The target is a CdiI immunity protein domain-containing protein from an unclassified Amycolatopsis: MPMSRHFEDFLTAYCAAEEDLTDTAKILRQHPDSELAQRVRAEIDTVISDRLLTLDDARRLMSRTFRTPAEAAEWLAARRVEWFGP

The starting binder is a nanobody: QVQLQESGGGLVQAGGSLRLSCTASGRTILNYAIGWFRQAPGKEREFVATVELFFGITDYADSVKGRFTISRDNAKNTVYLQMNSLKPEDTAVYYCAAKRLSPERDPSSYKYWGQGTQVTVSS

This is the structural model for those sequences.
């Protein structure tokens, strides 16, 4: 049940610690029907609920450090609301 | 640091086709948008087309829709502009440009620029 390669690539390209996440939100909100963005939308709920974003993956993919898997999941849940709405 | 190099320009008769290439070097560009802009003598640079490289999202100026196609080959760090049904009004220097994340039509939003390649369409 690991994250897909597509989702890992999304985290690295659009969610790394040095990136401006308001740009990520802008492109996703402007193009809700994009096939590749829909793949992110379809997977993110499982990644959050099953806590698939491990602490090692957050560091490896995004250069982000969290204290617990719950903290990483909460961070991603906040991003999901920003990107796709409640 | 992103360095961009255009190629594929030249002289072509009206109704003809050309394919421009923009090759990026320096670092991986998946979190970038690439735009094509053009500048005719005495005019300001104008938006032609953009692609956002991760999601493949494209946008076109109304004047080129249906004639030009922007595409990408991320394995080669290359973006293409296929220009069909060329008209004399398409004559310009064509520039590729890159910015992080969201594509924009405004050239002032783009941080990295190529040197340009001349396209001349004879009637």

The target site is mostly helical. It offers hydrophobic and aromatic side chains, including Phe10, Tyr14, Ile27 and Leu36, and an acidic loop of Glu18, Glu19 and Asp20.

All structures and binding outcomes here are computed, not measured. Each mutant is compared with the working design, the best so far. Numbering is sequential along each chain, and residues are the binder's unless assigned to the target.

Q: Would you expect tyrosine in place of Glu104 to help this binder engage the target?

A: No, it is predicted to hinder engagement. CDR3 trades a negative charge for an aromatic ring, but neither version has a reliable placement on the target, so contacts cannot explain why.

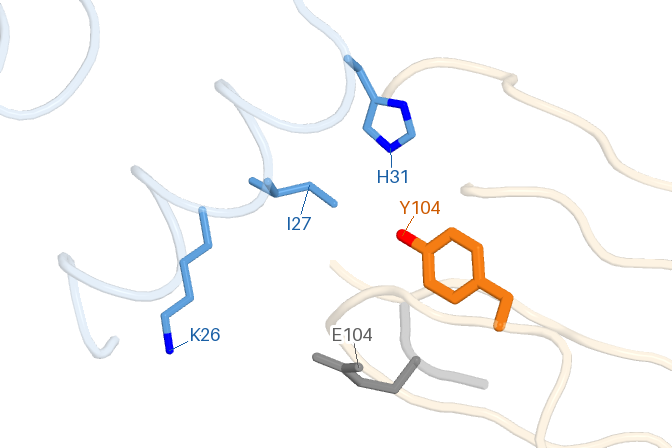
Tyrosine (orange) in place of Glu104 (gray), with target Lys26, Ile27 and His31 (blue). Dashes in these pictures mark polar contacts in a single prediction; some don't hold up in repeat predictions, and the text doesn't count them.

Q: How does tyrosine in place of Phe55 alter recognition of the target?

A: Predicted recognition worsens. This CDR2 ring gains a hydroxyl, and the binder's position stays uncertain.

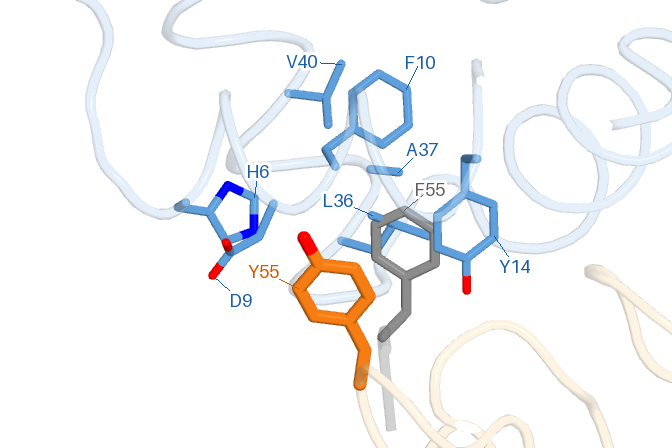
Tyrosine in place of Phe55, with target Phe10, Tyr14 and Leu36.

Q: Is the mutant with phenylalanine, isoleucine, asparagine and aspartate in place of Glu52, Phe54, Ile57 and Arg100, respectively, a stronger binder?

A: No, it is modelled as weaker. Charges change in both CDR2 and CDR3, with no dependable contacts to interpret.

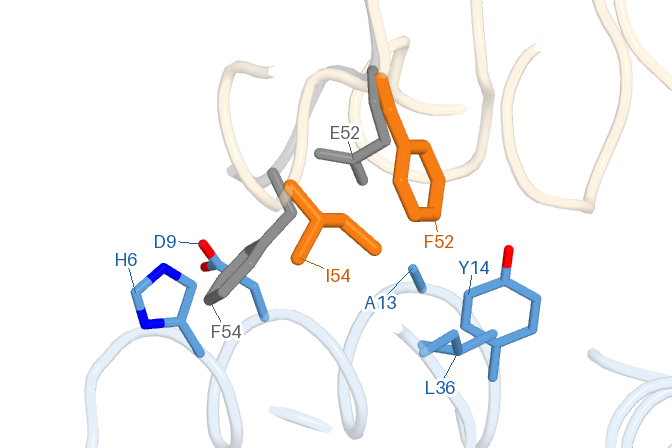
Phe52 and Ile54 mutations, old binder overlaid on the new pose, with target His6, Asp9 and Tyr14.

Q: Are methionine, tyrosine and isoleucine in place of Phe55, Ile57 and Ser102 expected to enhance or reduce affinity?

A: They are expected to reduce it. CDR2's aromatic ring shifts from 55 to 57 and CDR3 loses a hydroxyl, but no clear binding mode emerges.

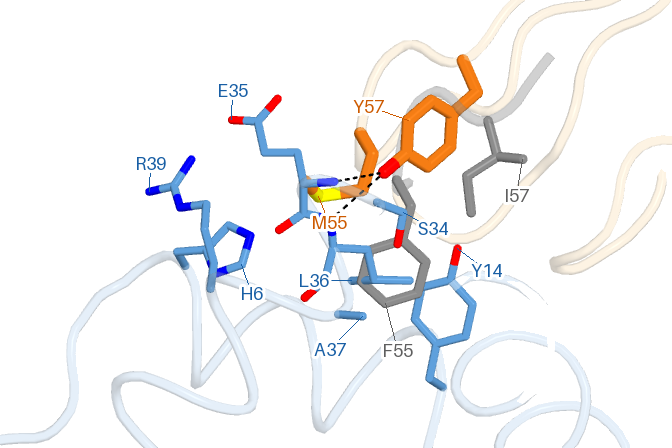
Met55 and Tyr57 mutations, with target Tyr14, Ser34 and Leu36.

Q: With lysine, isoleucine, glutamine and methionine in place of Asn31, Phe55, Ile57 and Leu101, does binding match, exceed or fall short of the working design's?

A: Predicted binding falls short. All three loops change, and the complex remains too uncertain to suggest a cause.

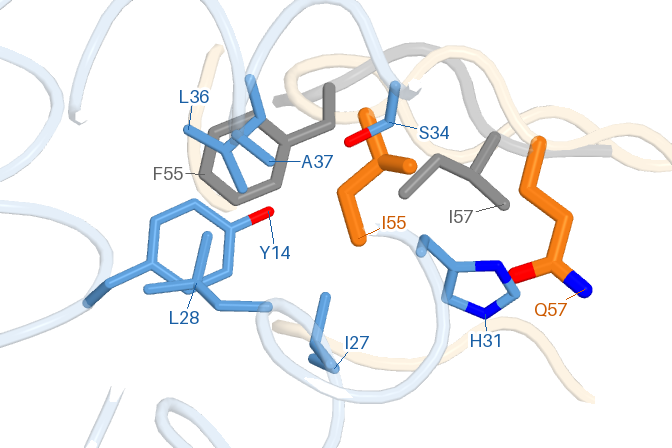
Ile55 and Gln57 mutations, with target Ile27, Leu28 and His31.

Q: Would you expect arginine, tryptophan and serine in place of Leu30, Asn31 and Phe55 to help engagement?

A: No, they are predicted to hinder it. CDR1 gains bulk and charge while CDR2 loses a ring, again without a trustworthy placement.

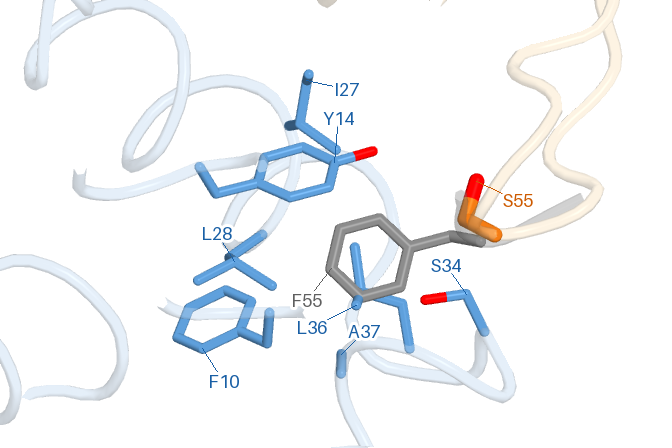
Serine in place of Phe55, with target Phe10, Tyr14 and Ile27.

Q: How do phenylalanine, tyrosine and two arginines in place of Leu30, Phe54, Phe55 and Pro103 alter recognition?

A: Computed recognition worsens. Despite the target's acidic loop, this more positive mutant finds no convincing fit.

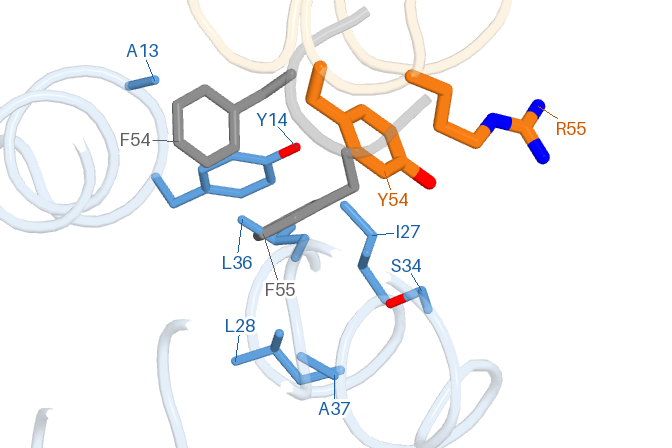
Tyr54 and Arg55 mutations, with target Ala13, Tyr14 and Leu36.

Q: Does histidine in place of Ile57 make a stronger binder?

A: No, it is predicted to be weaker. CDR2 becomes more polar, but what it touches is unresolved.

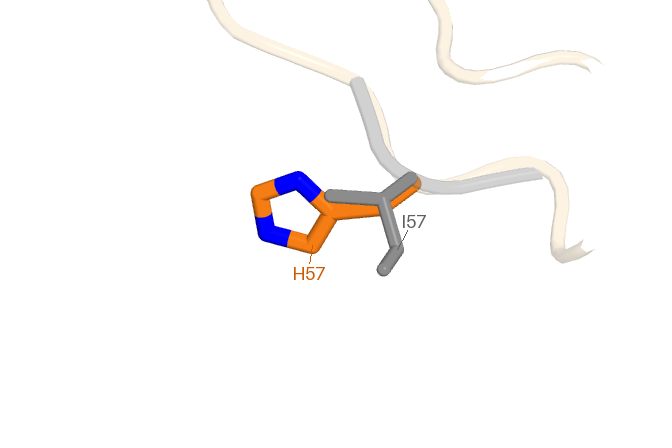
Histidine in place of Ile57, old binder overlaid on the new pose, with no target residue near enough to draw.

Q: Are tyrosine, histidine, tyrosine and phenylalanine in place of Asn31, Phe54, Phe55 and Leu101 affinity-enhancing or affinity-reducing?

A: They are expected to be reducing. These aromatic substitutions leave the binding mode undefined, and the starting sequence remains the working design.

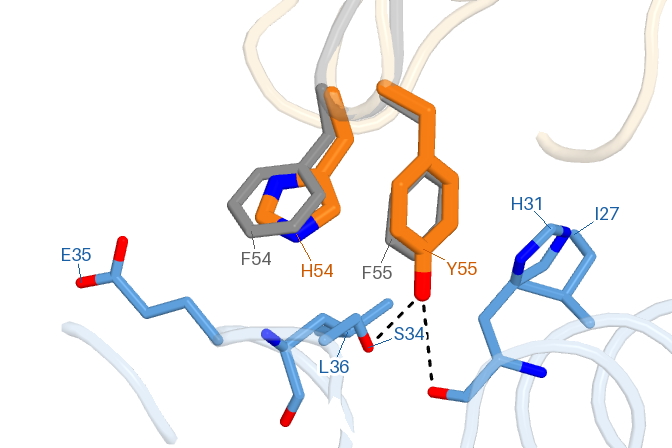
His54 and Tyr55 mutations, old binder overlaid on the new pose, with target Ile27, His31 and Leu36.

Q: With phenylalanine, tyrosine and alanine in place of Leu30, Leu101 and Pro107, does binding match, exceed or fall short of the working design's?

A: Predicted binding far exceeds it, and a credible interface appears. In CDR3, Tyr101 lies against target Tyr14, Asp20 and Asp23, and hydrogen-bonds to the target's Glu19 and Asp20 backbone. A ring tipped with a hydroxyl plausibly suits this aromatic and acidic patch. Phe30 in CDR1 meets target Ala13, while Ala107 makes no lasting contact. No mutation can be credited alone, and all three carry forward.

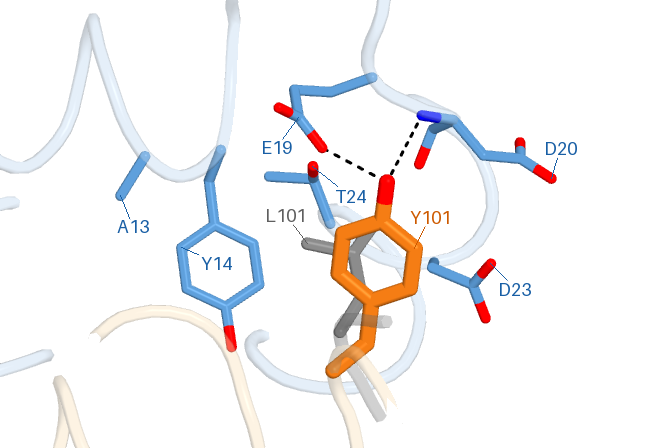
Tyrosine in place of Leu101, with target Tyr14, Glu19, Asp20 and Asp23.

Q: Would you expect leucine, isoleucine, glycine and glutamate in place of Ile29, Phe30, Tyr101 and Ser109 to help engagement?

A: No, they are predicted to hinder it greatly, and the defined interface disappears. Positions 29 and 109 had no stable contacts to lose, so removing the rings at 30 and 101 is a likelier cause.

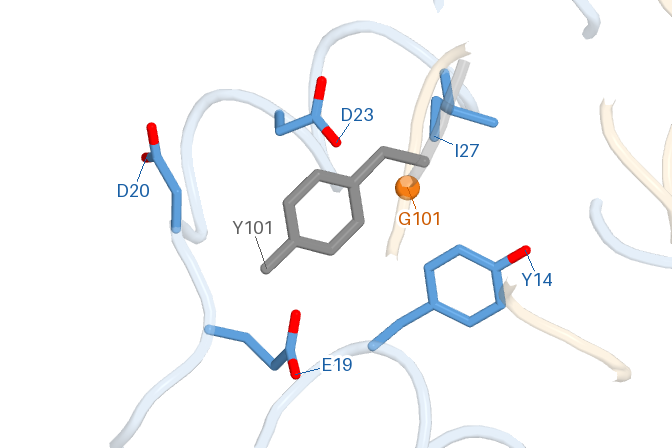
Glycine in place of Tyr101, with target Tyr14, Glu19 and Asp20.

Q: How does asparagine in place of Thr28 alter recognition?

A: Predicted recognition improves. Threonine has no consistent contact from this CDR1 position, whereas asparagine hydrogen-bonds to target Glu19, perhaps because its amide reaches farther. Phe30 loses its contact with target Ala13, but the trade appears favorable. Asn28 joins the working design.

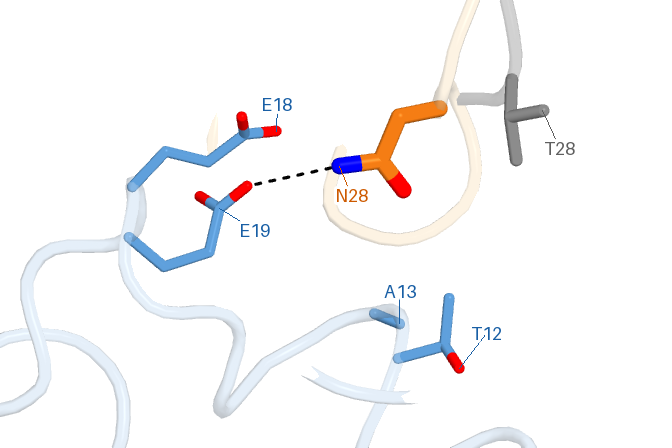
Asparagine in place of Thr28, old binder overlaid on the new pose, with target Ala13 and Glu19.

Q: Is the mutant with glutamine, tyrosine, leucine and isoleucine in place of Glu52, Phe54, Phe55 and Tyr101 a stronger binder?

A: No, it is modelled as far weaker, with no reliable placement. In the working design, Glu52 hydrogen-bonds to target Tyr14, and Phe54 covers target His6, Asp9, Phe10 and Tyr14. Phe55 nestles among target Phe10, Tyr14, Ile27, Leu28, Leu36 and Ala37. Changing these along with Tyr101 probably disturbs the interface's core.

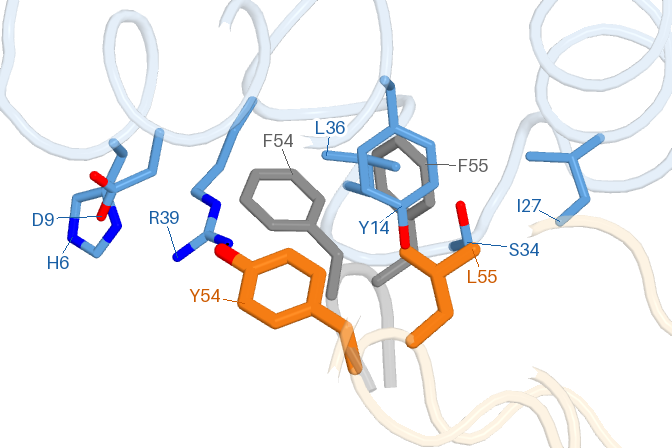
Tyr54 and Leu55 mutations, with target His6, Tyr14 and Ile27.

Q: Is proline in place of Tyr101 expected to enhance or reduce affinity?

A: It is expected to reduce it sharply, leaving the binding mode uncertain. Proline offers neither tyrosine's aromatic surface nor its hydroxyl for the target's acidic loop. This single mutation shows that the position matters, although proline may also distort CDR3.

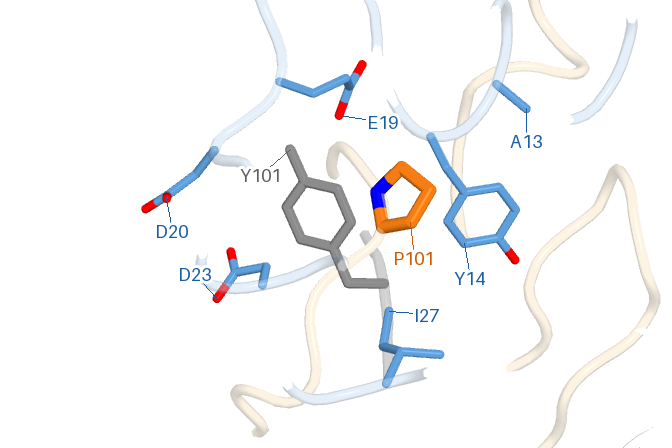
Proline in place of Tyr101, with target Tyr14, Glu19 and Asp20.

Q: With serine, histidine, lysine and valine in place of Asn31, Phe55, Tyr101 and Glu104, does binding match, exceed or fall short of the working design's?

A: Predicted binding falls far short, and no dependable interface remains. Asn31 hydrogen-bonds to the target's Ala13 backbone and Glu19, which shorter serine may not reach. Replacing Phe55 and Tyr101 probably costs packing too, even though lysine complements the target's nearby acids in charge.

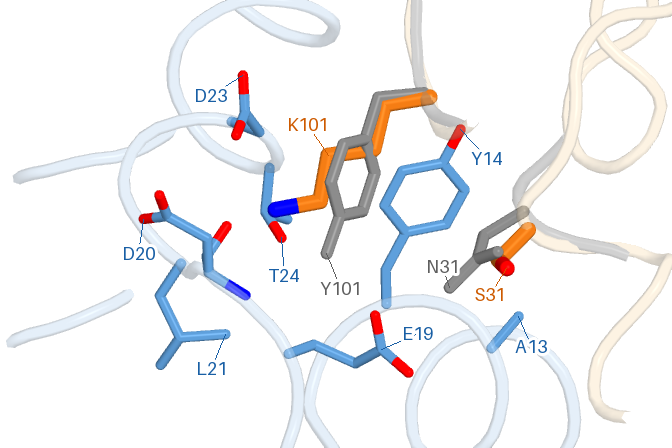
Ser31 and Lys101 mutations, overlaid on the earlier design's pose, with target Ala13, Glu19 and Asp23.

Q: Would you expect leucine, arginine and proline in place of Ile29, Asn31 and Ala107 to help engagement?

A: No, they are predicted to hinder it severely, and the placement becomes unreliable. Of the replaced residues, only Asn31 steadily touches the target, but proline could act indirectly by constraining CDR3.

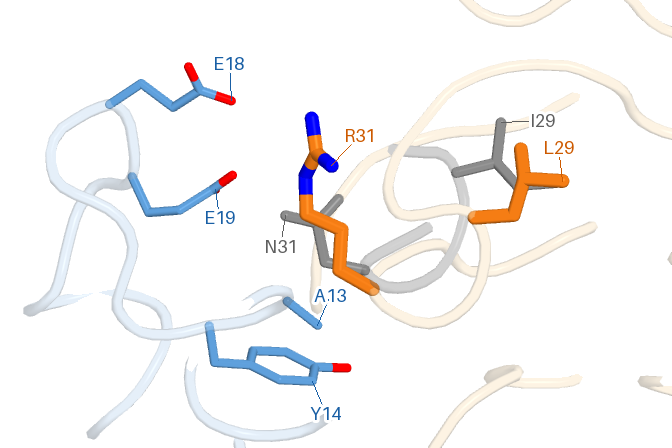
Leu29 and Arg31 mutations, with target Ala13, Glu18 and Glu19.

Q: How do leucine, arginine, asparagine and glutamate in place of Ile29, Asn31, Glu52 and Lys111 alter recognition?

A: Predicted recognition improves, and all four carry forward. Arg31 trades asparagine's hydrogen bonds for salt bridges to target Glu18 and Glu19, while Arg100 loses its bridge to target Glu19. Asn52 keeps the hydrogen bond to target Tyr14 but gives up packing on target Tyr14 and Ile27. Phe30 now meets target Asp9, and its backbone hydrogen-bonds to target Tyr14. Leu29 and Glu111 make no persistent contact.

The previous mutant also has Leu29 and Arg31, so their effect seems to depend on context: Pro107 may hurt there, or Asn52 and Glu111 may help here.

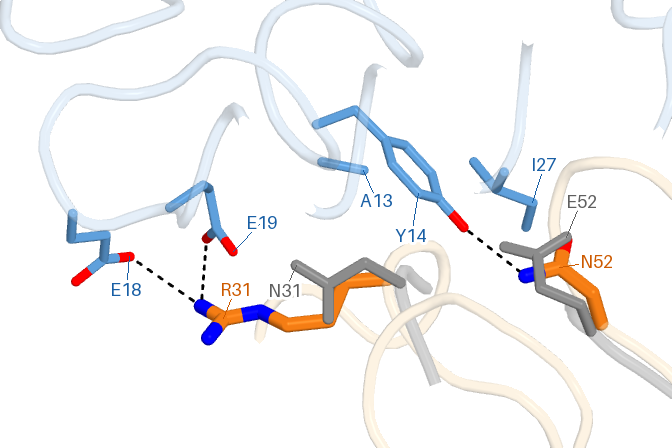
Arg31 and Asn52 mutations, with target Tyr14, Glu18 and Glu19.

Q: Does isoleucine in place of Ser102 make a stronger binder?

A: No, it is predicted to be much weaker. Serine only grazes target Ile27 and Gln30, whereas isoleucine rests against target Lys26 and Ile27. Added packing does not explain the loss, though a branched side chain might strain the loop beside Tyr101.

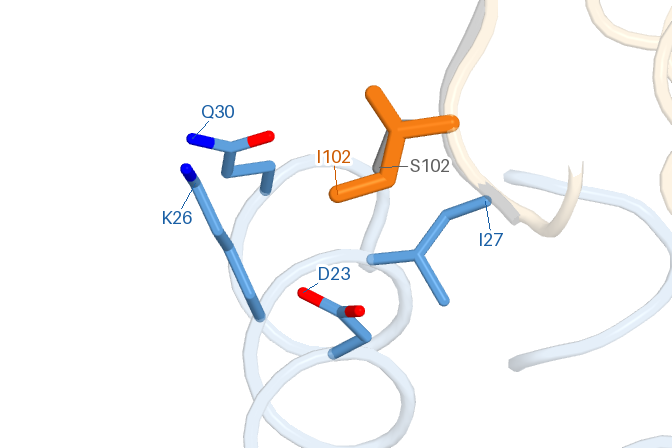
Isoleucine in place of Ser102, with target Lys26, Ile27 and Gln30.

Q: Are leucine, asparagine and aspartate in place of Phe30, Ala33 and Glu111 affinity-enhancing or affinity-reducing?

A: They are expected to be strongly reducing. Leu30 still touches target Asp9 but lacks the backbone bond to target Tyr14, and positions 33 and 111 remain without steady contacts. Asn28 loses target Ala13 and Glu19, and Tyr101 loses its bond to the target's Asp20 backbone. New contacts, from Arg31 to the target's Thr12 and Ala13 backbones and from Ile57 to target Ser34, apparently do not compensate.

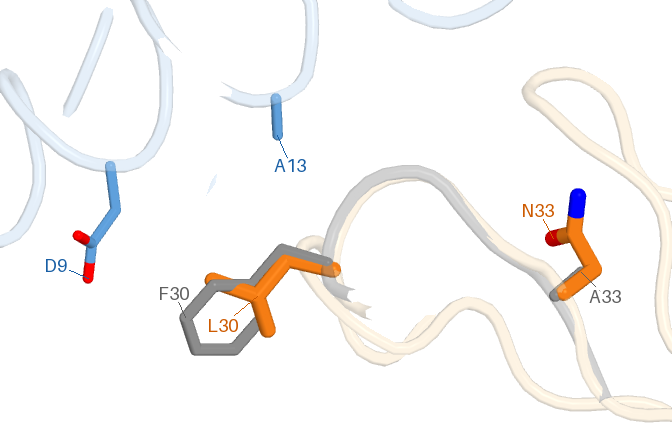
Leu30 and Asn33 mutations, with target Asp9 and Ala13.

The best design overall carries Asn28, Leu29, Phe30, Arg31, Asn52, Tyr101, Ala107 and Glu111. It is predicted to bind far better than the start, with moderate confidence in its interface.

Its sequence is: QVQLQESGGGLVQAGGSLRLSCTASGRNLFRYAIGWFRQAPGKEREFVATVNLFFGITDYADSVKGRFTISRDNAKNTVYLQMNSLKPEDTAVYYCAAKRYSPERDASSYEYWGQGTQVTVSS

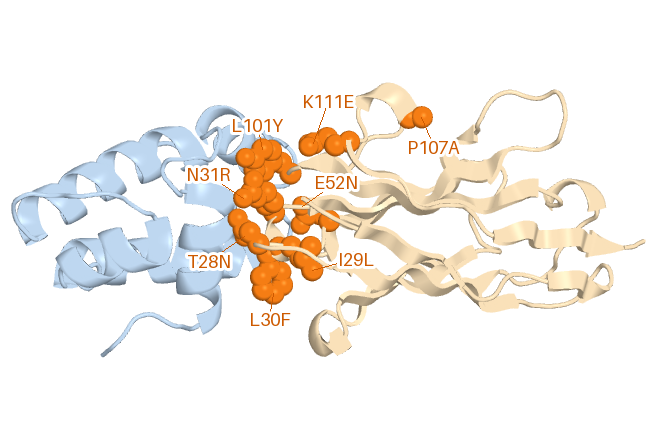
The final complex, with the target pale blue, the binder pale orange and mutated side chains as orange spheres.

The predictions favor an aromatic core around target Tyr14: phenylalanines at 54 and 55 against the helices, flanked by hydrophobic Ile57, and tyrosine at 101 reaching the acidic loop. That loop appears to suit an amide at 28 and, in the right context, arginine at 31. Asn52 and the Phe30 backbone supply hydrogen bonds to target Tyr14.

They argue against proline at 101 and isoleucine at 102. Replacing Phe30, Phe54 or Phe55, or restoring Pro107, also looks risky, although that evidence comes mostly from combined mutations.